# Editing a nanobody against a MORN repeat variant

The target was a MORN repeat variant from Bacteroidota.

Target sequence: MLRVEYNDPDMKLRNRPTNWGGGVYLYKGQPFTGVETYHDPNTNILVAEYEYMDGIFDGRQATYWPNGKLKEEYFQKYDYHIGSFKRWDEKGNLISHQENDEFGNWIKTIL

Starting nanobody, numbered sequentially along the chain: QVQLQESGGGLVQAGGSLRLSCAVSGSIFRINLMDWYRQAPGKQRELVASLIGEVYTRYADSVKGRFTITRDNAKNTVYLQMNSLKPEDTAVYYCHARILLSDGSGRLLDYWGQGTQVTVSS

Co-folded model of the target and the binder:
Amino acid sequence: MLRVEYNDPDMKLRNRPTNWGGGVYLYKGQPFTGVETYHDPNTNILVAEYEYMDGIFDGRQATYWPNGKLKEEYFQKYDYHIGSFKRWDEKGNLISHQENDEFGNWIKTIL
Amino acid sequence: QVQLQESGGGLVQAGGSLRLSCAVSGSIFRINLMDWYRQAPGKQRELVASLIGEVYTRYADSVKGRFTITRDNAKNTVYLQMNSLKPEDTAVYYCHARILLSDGSGRLLDYWGQGTQVTVSS
Repeated sequence: MLRVEYNDPDMKLRNRPTNWGGGVYLYKGQPFTGVETYHDPNTNILVAEYEYMDGIFDGRQATYWPNGKLKEEYFQKYDYHIGSFKRWDEKGNLISHQENDEFGNWIKTIL
Repeated sequence: QVQLQESGGGLVQAGGSLRLSCAVSGSIFRINLMDWYRQAPGKQRELVASLIGEVYTRYADSVKGRFTITRDNAKNTVYLQMNSLKPEDTAVYYCHARILLSDGSGRLLDYWGQGTQVTVSS
């Protein structure tokens, strides 16, 4: 899967800013499908990953603690959280786990 | 609804300073990152400064050492302190935020402000 660092000069927003949120990101003029990465410029540690389909958040979204451990992981289907939403503390302990159905409706909270 | 409102722009002489503010309002669970972009007439929009999480900053080479991005989490506000301003800094400055909503769906969306003009005279 294509990986592109945040603020890559070939990654551009197609629509002008609005108060409604969202927009479609283009990579080299085409709707982006892949993973946008954000690294700490000083340490090169991976801080965040955002998956896109056709220029919109779709798939796995993840953030990391400064120690490199996973902080949050959740999944999107065009604007909506589907499936699991998990959070961990800095020690790697799972501290939150929620599940949504494929339409973004809450099913249950496990932790 | 989430809204981003920029303020603090204006006319300033070269060498001067301005502080931009971007206040975020609405149903916010978390602000994953906040940025400032700028667009000069006839040019493409460019990233000026980025703050991801609470501590990870990135700056365009043209502003390193002159601009500082900071965040006040209690006010959901990001600031851009602009020092040693140059005529080349003249642009409309836009606030951008990537926000996880608090509406129960967990939606992750990018939001943009309307922009604030900065004009630096020589």

Every structure and binding outcome below was computed rather than measured.

## Round 1: Tyr56His and Leu108Ile

Once Tyr56His in CDR2 and Leu108Ile in CDR3 were in the sequence, predicted affinity was lower than for the starting design, the first baseline. The binder's Tyr56 had rested against target Asp40, Val47 and Pro66, while its Leu108 sat among target Tyr50, Phe57, Gln61 and Tyr74. The variant could not be placed reliably, and either edit might have been responsible. Both were dropped.

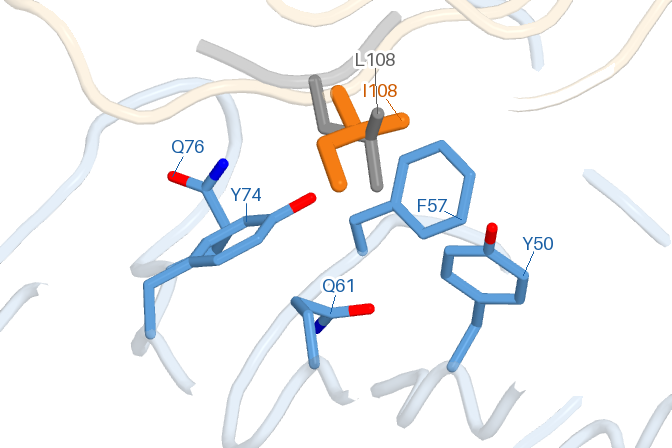
Leu108Ile overlaid on the earlier pose near target Tyr50, Phe57, Gln61 and Tyr74, with the old side chain gray, the new one orange and target residues blue. Here and below, any dashes link polar atoms that lie close in one sampled model; a bond that most other predictions lack is treated as absent in the text.

## Round 2: Arg98Asp

With Arg98Asp in CDR3, the target was predicted to be engaged worse than by the baseline. The arginine had formed a salt bridge with target Glu36, hydrogen-bonded to Tyr52 and lain against Tyr50 and Phe57. No dependable pose emerged, but a short, negative aspartate would presumably lose that reach and face a like charge. Arg98 stayed.

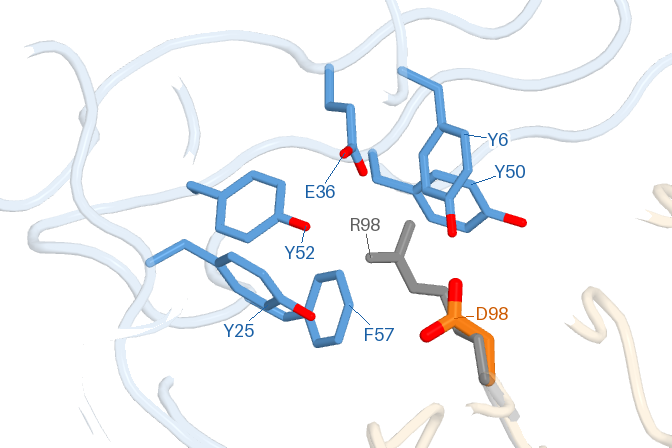
Arg98Asp superimposed on the earlier pose, with target Glu36, Tyr50, Tyr52 and Phe57.

## Round 3: Leu108Ile

Leu108Ile on its own likely disfavored complex formation, according to the prediction, and the binding arrangement again became uncertain. Isoleucine is about as hydrophobic as leucine but branches closer to the backbone, so the largely aromatic pocket around target Tyr50, Phe57 and Tyr74 may be selective for shape. The leucine was retained.

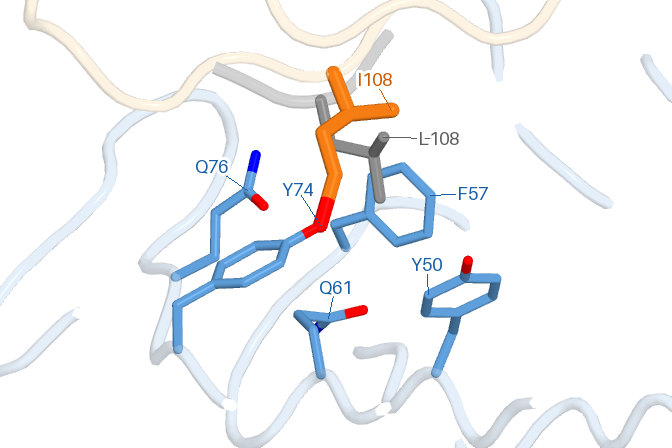
Leu108Ile among target Tyr50, Phe57, Gln61, Tyr74 and Gln76.

## Round 4: Asp35Val and Tyr56Phe

Under Asp35Val in CDR1 and Tyr56Phe in CDR2, the binder's computed affinity moved downward. Valine could not reproduce the hydrogen bond from Asp35 to target Tyr6, and phenylalanine removed the hydroxyl from a ring beside target Asp40. Without a trustworthy pose, I could not say which mattered more. Neither edit was kept.

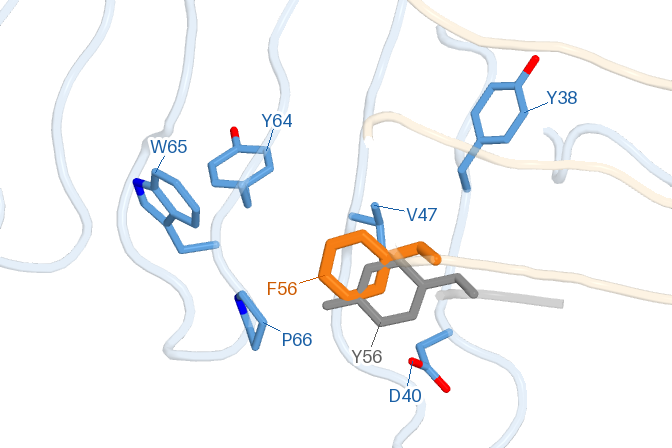
Tyr56Phe beside target Tyr38, Asp40, Val47 and Pro66.

## Round 5: Arg30Ser

Once Arg30Ser was in CDR1, predicted affinity was higher. The arginine had made a salt bridge with target Glu72, but it also lay close to the positive Lys71 and Arg87. Serine only grazed Glu72 and Arg87, and elsewhere the binder's Ser50 settled against target Tyr38. Relieving the repulsion was probably worth more than the lost salt bridge. This became the baseline.

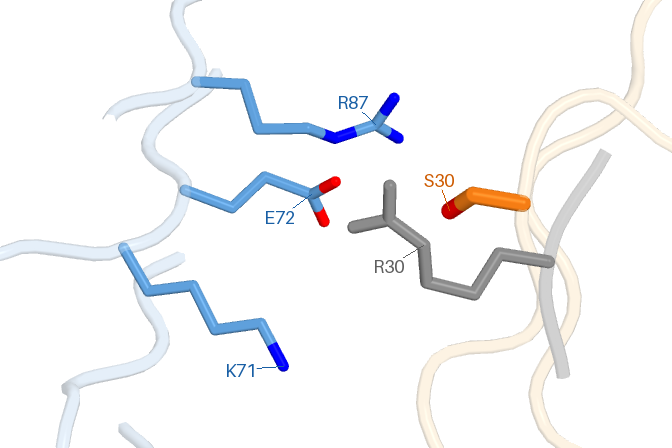
Arg30Ser near target Lys71, Glu72 and Arg87.

## Round 6: Arg58Phe

With Arg58Phe in CDR2, the modelled binder engaged the target about as well as the baseline did. Arginine's salt bridge to target Glu5 and its hydrogen bonds to the backbone of Tyr6 and His39 gave way to ring contacts with Tyr6, Val47 and the stretch from Tyr38 to Pro41. The binder's Leu33 and Asp35 also lost touch with target Tyr6. Broader packing seemed to offset the losses, and the baseline stood.

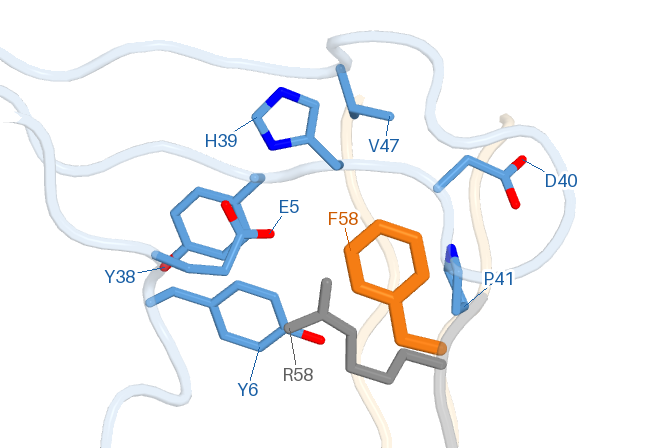
Arg58Phe with target Glu5, Tyr6, Tyr38, His39 and Pro41.

## Round 7: Leu109Ile and Tyr111Asn

Leu109Ile and Tyr111Asn, both in CDR3, were predicted to disfavor complex formation strongly. Leu109 had touched target Asp79, and Tyr111 had covered target Trp20 and Gly21. A small amide would be a poor substitute for that ring, though the variant had no reliable pose and the isoleucine may also have contributed. The pair was discarded.

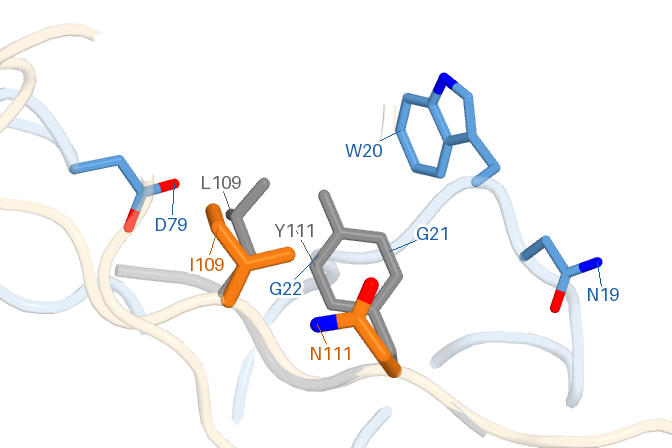
Tyr111Asn and Leu109Ile overlaid on the earlier pose, near target Trp20, Gly21, Gly22 and Asp79.

## Round 8: Asp110Leu and Tyr111His

Under Asp110Leu and Tyr111His in CDR3, predicted affinity fell sharply. Asp110 had hydrogen-bonded to target Tyr25 and paired backbone to backbone with Gly22. Leucine has no polar side-chain group, and histidine would offer target Trp20 a smaller ring. Both are plausible costs, but the complex could not be modelled with confidence. The baseline was unchanged.

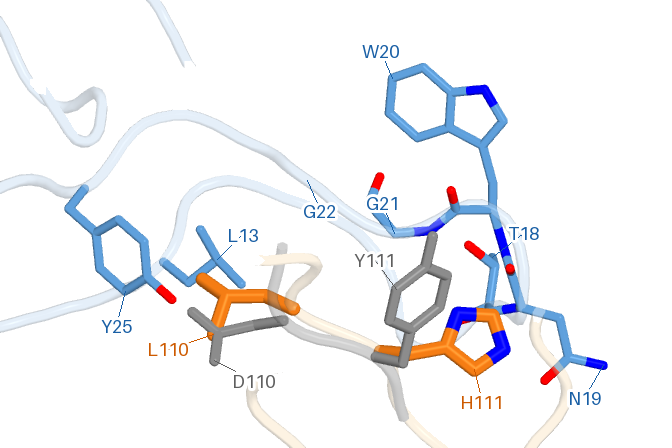
Asp110Leu and Tyr111His set onto the earlier pose, with target Trp20, Gly21, Gly22 and Tyr25.

## Round 9: Asp35Glu and Tyr56Met

Once Asp35Glu and Tyr56Met were in the sequence, expected affinity was much lower. Glutamate preserved the charge but lengthened a side chain that already reached target Tyr6. Methionine replaced the flat ring against target Asp40, Val47 and Pro66 with a flexible chain. The pose was unresolved and the two effects could not be separated, so both were set aside.

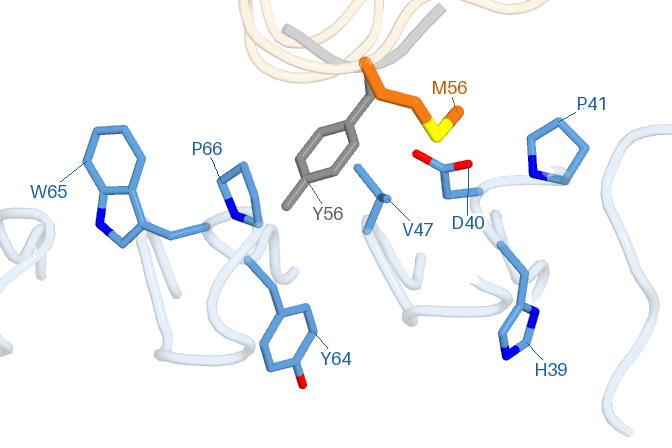
Tyr56Met near target Asp40, Val47 and Pro66.

## Round 10: Asp110Val

With Asp110Val alone, the target was predicted to be engaged far worse than by the baseline, and no convincing pose remained. Valine cannot accept a side-chain hydrogen bond from target Tyr25, and its bulk might also disturb the backbone pairing with Gly22. This suggested that the aspartate mattered in its own right, and it stayed.

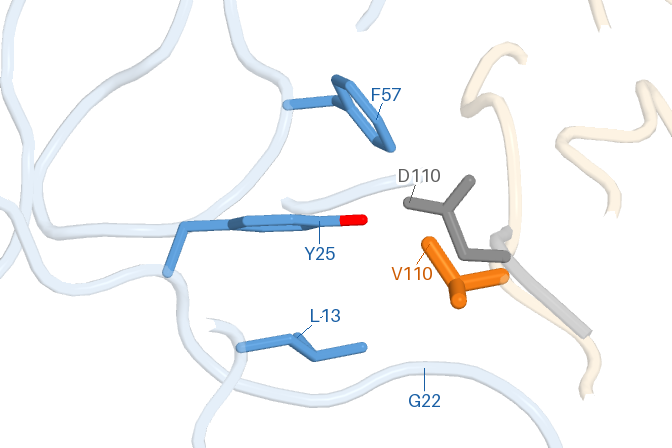
Asp110Val superimposed on the earlier pose, beside target Gly22, Tyr25 and Phe57.

## Round 11: Asn32Asp and Leu100Val

Asn32Asp in CDR1 and Leu100Val in CDR3 likely favored complex formation, going by the prediction. Asp32 kept asparagine's hydrogen bonds to target Tyr50 and Tyr74, although it brought a like charge near Glu72. Val100 still lay against target Tyr74 and Phe85. The binder's Leu108 gained a backbone hydrogen bond to target Gln76, while framework Gln44 lost its bond to target Lys12.

A carboxylate may be a better partner for tyrosine hydroxyls, but the contacts did not clearly explain the gain or assign it to either edit. Both entered the baseline.

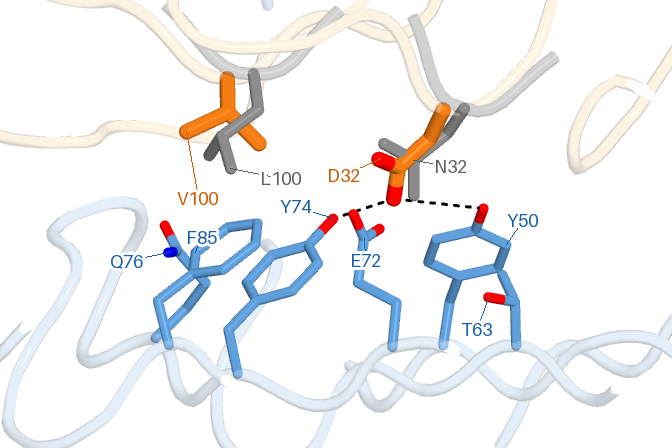
Asn32Asp and Leu100Val with target Tyr50, Glu72, Tyr74 and Phe85.

## Round 12: Tyr111Asp

Under Tyr111Asp, the binder's modelled affinity moved downward. The tyrosine had lain over target Trp20 and Gly21, whereas aspartate made no lasting contact. The binder's Arg107 picked up Trp20, but its Leu109 lost target Gly22. Together with the earlier asparagine and histidine variants, this suggested that the target loop prefers a large aromatic surface. Tyr111 was kept.

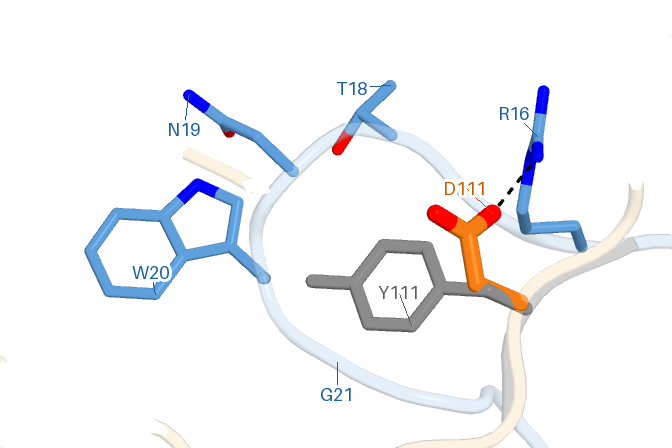
Tyr111Asp near target Asn19, Trp20 and Gly21.

## Round 13: Leu109Ala and Asp110Asn

Once Leu109Ala and Asp110Asn were in CDR3, predicted affinity was far lower. Alanine trimmed a side chain that had rested on target Gly22, and asparagine removed the charge from the group bonded to target Tyr25. Asparagine can still hydrogen-bond, so the charge itself may matter, but the paired edit and uncertain pose left that open. Neither was adopted.

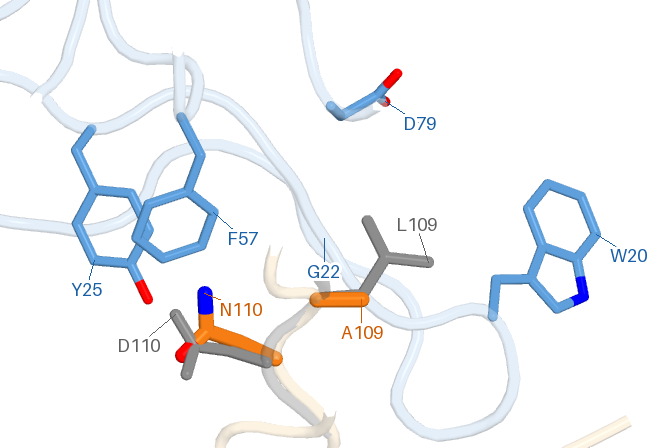
Asp110Asn and Leu109Ala overlaid on the earlier pose, with target Trp20, Gly22, Tyr25 and Asp79.

## Round 14: Gly53Ala and Arg58Tyr

With Gly53Ala and Arg58Tyr in CDR2, computed engagement roughly matched the baseline. Glycine had only brushed target Lys71, and alanine now reached Thr63. Tyr58 leaned on target Pro41, giving up arginine's contacts with Glu5, Tyr38 and His39. As with Arg58Phe, the binder's Leu33 shifted from target Tyr6 to Tyr38 and its Asp35 lost Tyr6. Gains and losses apparently balanced, and the baseline stood.

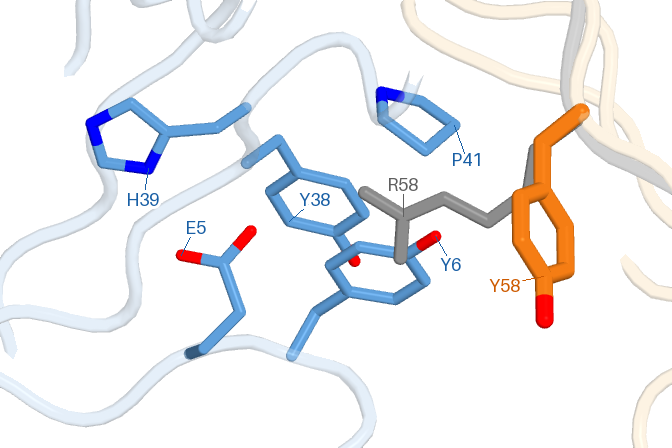
Arg58Tyr with target Glu5, Tyr6, Tyr38, His39 and Pro41.

## Round 15: Gly104Asp

Gly104Asp in the binder's CDR3 likely left complex formation unaffected in the model. The glycine had made only glancing contact with target Asn100, Gly104 and Trp106, and aspartate found no stable partner. The position probably lay too far out to matter much, and the edit was not carried forward.

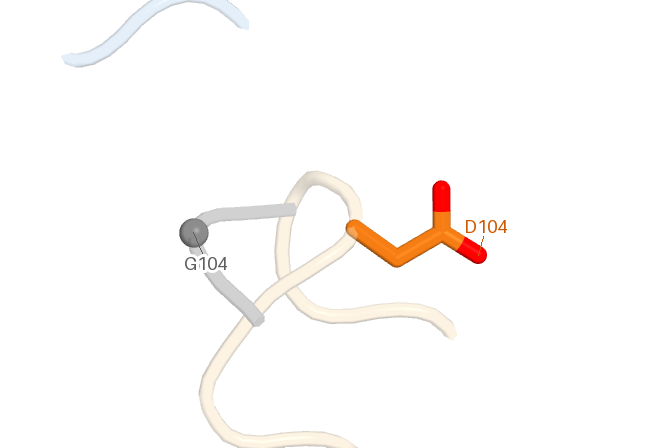
Gly104Asp with the old binder overlaid on the new pose and no target residue near enough to draw.

## Round 16: Ile52Val and Gly53Asn

Under Ile52Val and Gly53Asn in CDR2, predicted affinity moved upward. Val52 kept isoleucine's contacts with target Tyr38 and Val47. Asn53 lay against target Thr63 and Lys71 and hydrogen-bonded to both, where glycine had offered almost nothing. The binder's Val55 also gained target Trp65 and Lys71, and its Leu33 gained Tyr50, although framework Tyr37 lost its bond to target Tyr6.

The new polar contacts were a plausible explanation, but neither edit was tested alone. The pair became part of the baseline.

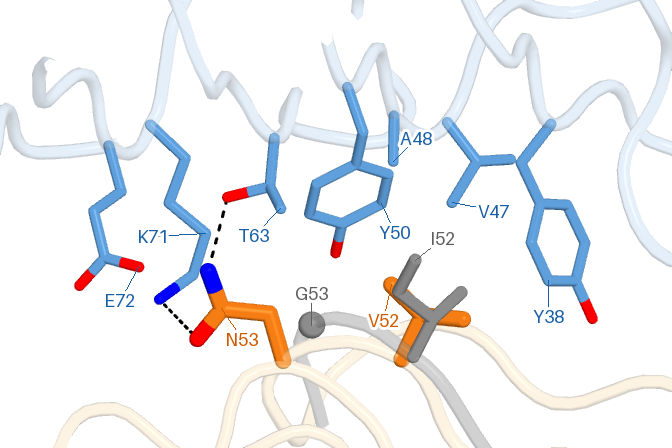
Ile52Val and Gly53Asn with target Tyr38, Val47, Thr63 and Lys71.

## Round 17: Asn53Asp and Arg58Ile

Once Asn53Asp and Arg58Ile were in the sequence, expected affinity was much lower. Asp53 still bonded to target Thr63 and added a salt bridge with Lys71. Ile58 touched target Tyr6 and Pro41, where arginine had touched Tyr38 and Pro41. Elsewhere, the binder's Leu33 and Asp35 lost target Tyr6, and its Asp32 lost close packing with Tyr74. Similar Tyr6 losses had been tolerated before, so the contacts did not account for so large a drop. Both edits were dropped.

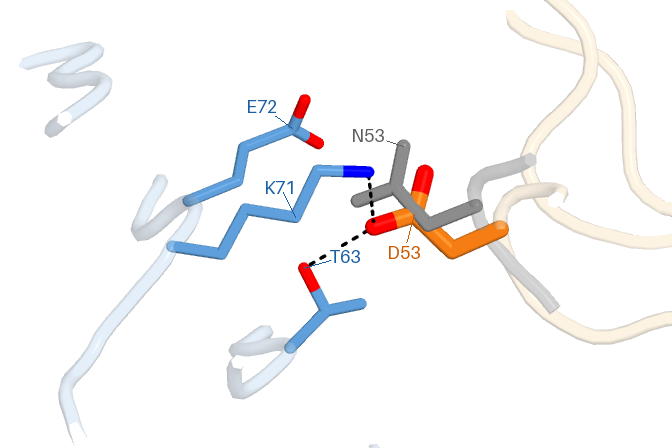
Asn53Asp beside target Thr63, Lys71 and Glu72.

## Round 18: Ser105Pro and Leu108Ile

With Ser105Pro and Leu108Ile in CDR3, the target was predicted to be engaged far worse than by the baseline. Pro105 kept serine's contact with target Tyr80 and its backbone bond to His81, and also touched target Gly104. Ile108 stayed among the aromatic rings and kept the backbone bond to target Gln76, but no longer nestled against Gln61 or Gln76. The binder's Asn53 lost its bond to target Thr63 as well. The poorer pocket fit agreed with round 3, though proline may have added to the cost. The baseline stood.

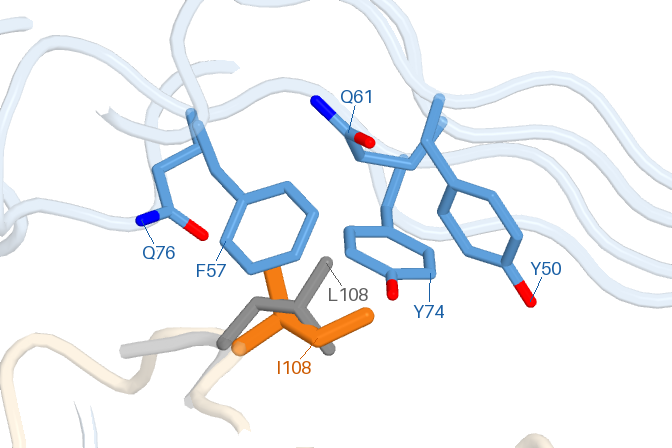
Leu108Ile within the group of target Tyr50, Phe57, Gln61, Tyr74 and Gln76.

## Round 19: Asp32Asn and Val55Gly

Asp32Asn in CDR1 and Val55Gly in CDR2 were predicted to disfavor complex formation. Asn32 held on to target Tyr50 but lost Tyr74, and Gly55 gave up valine's contacts with target Trp65, Pro66 and Lys71. The binder's Asn53 also lost its hydrogen bonds to target Thr63 and Lys71, perhaps because the loop had less support. Either edit could have contributed, and neither was kept.

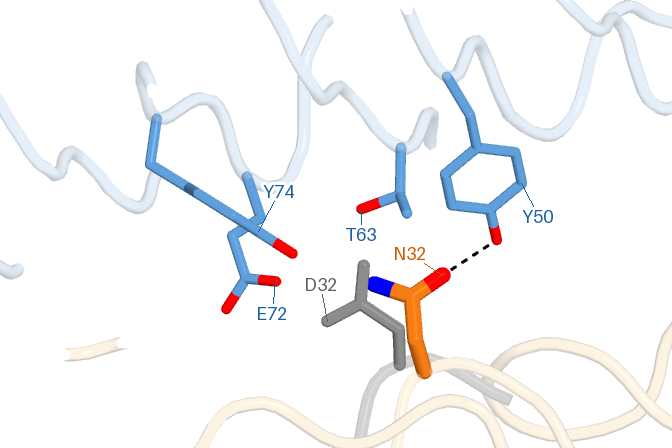
Asp32Asn near target Tyr50, Thr63, Glu72 and Tyr74.

## The resulting design and what the target favors

The best design came from round 16 and carried Arg30Ser, Asn32Asp, Ile52Val, Gly53Asn and Leu100Val. It was predicted to bind far better than the start, with a confidently modelled interface.

Final sequence: QVQLQESGGGLVQAGGSLRLSCAVSGSIFSIDLMDWYRQAPGKQRELVASLVNEVYTRYADSVKGRFTITRDNAKNTVYLQMNSLKPEDTAVYYCHARIVLSDGSGRLLDYWGQGTQVTVSS

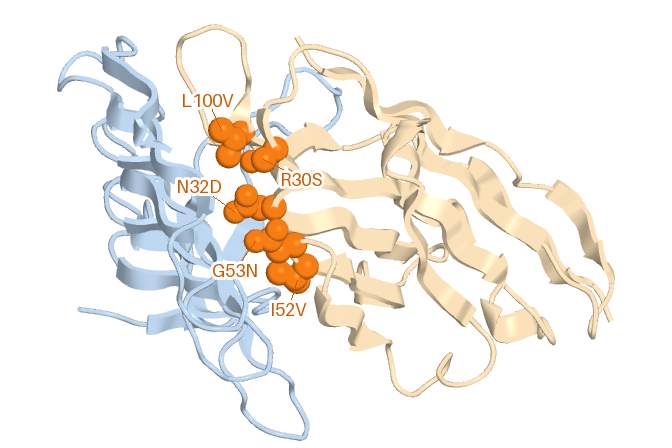
The whole final complex, with the target pale blue, the binder pale orange and side chains that differ from the start as orange spheres.

In CDR3, the predictions favored keeping the main anchors. Single edits supported a long, positive Arg98 by target Glu36, Leu108 in the pocket lined by target Tyr50, Phe57 and Tyr74, a polar Asp110 by target Tyr25, and an aromatic Tyr111 over target Trp20. Reversing the charge at 98, using isoleucine at 108, making 110 hydrophobic or shrinking 111 to a small polar residue was disfavored.

In CDR1 and CDR2, the predictions preferred a small, neutral residue to arginine at 30, near target Lys71 and Arg87. Evidence from paired edits was less direct, but favored Asp32 for target Tyr50 and Tyr74, Asn53 for target Thr63 and Lys71, and compact hydrophobic valines at 52, 55 and, in CDR3, 100. Every pair that replaced the binder's Asp35 or Tyr56 fared worse. Binder position 58 tolerated aromatic rings and 104 tolerated aspartate, without gain.

Overall, the predictions favored close shape fit and hydrogen bonds to the target's many tyrosines, and a salt bridge alone was a poor guide to whether an edit would help.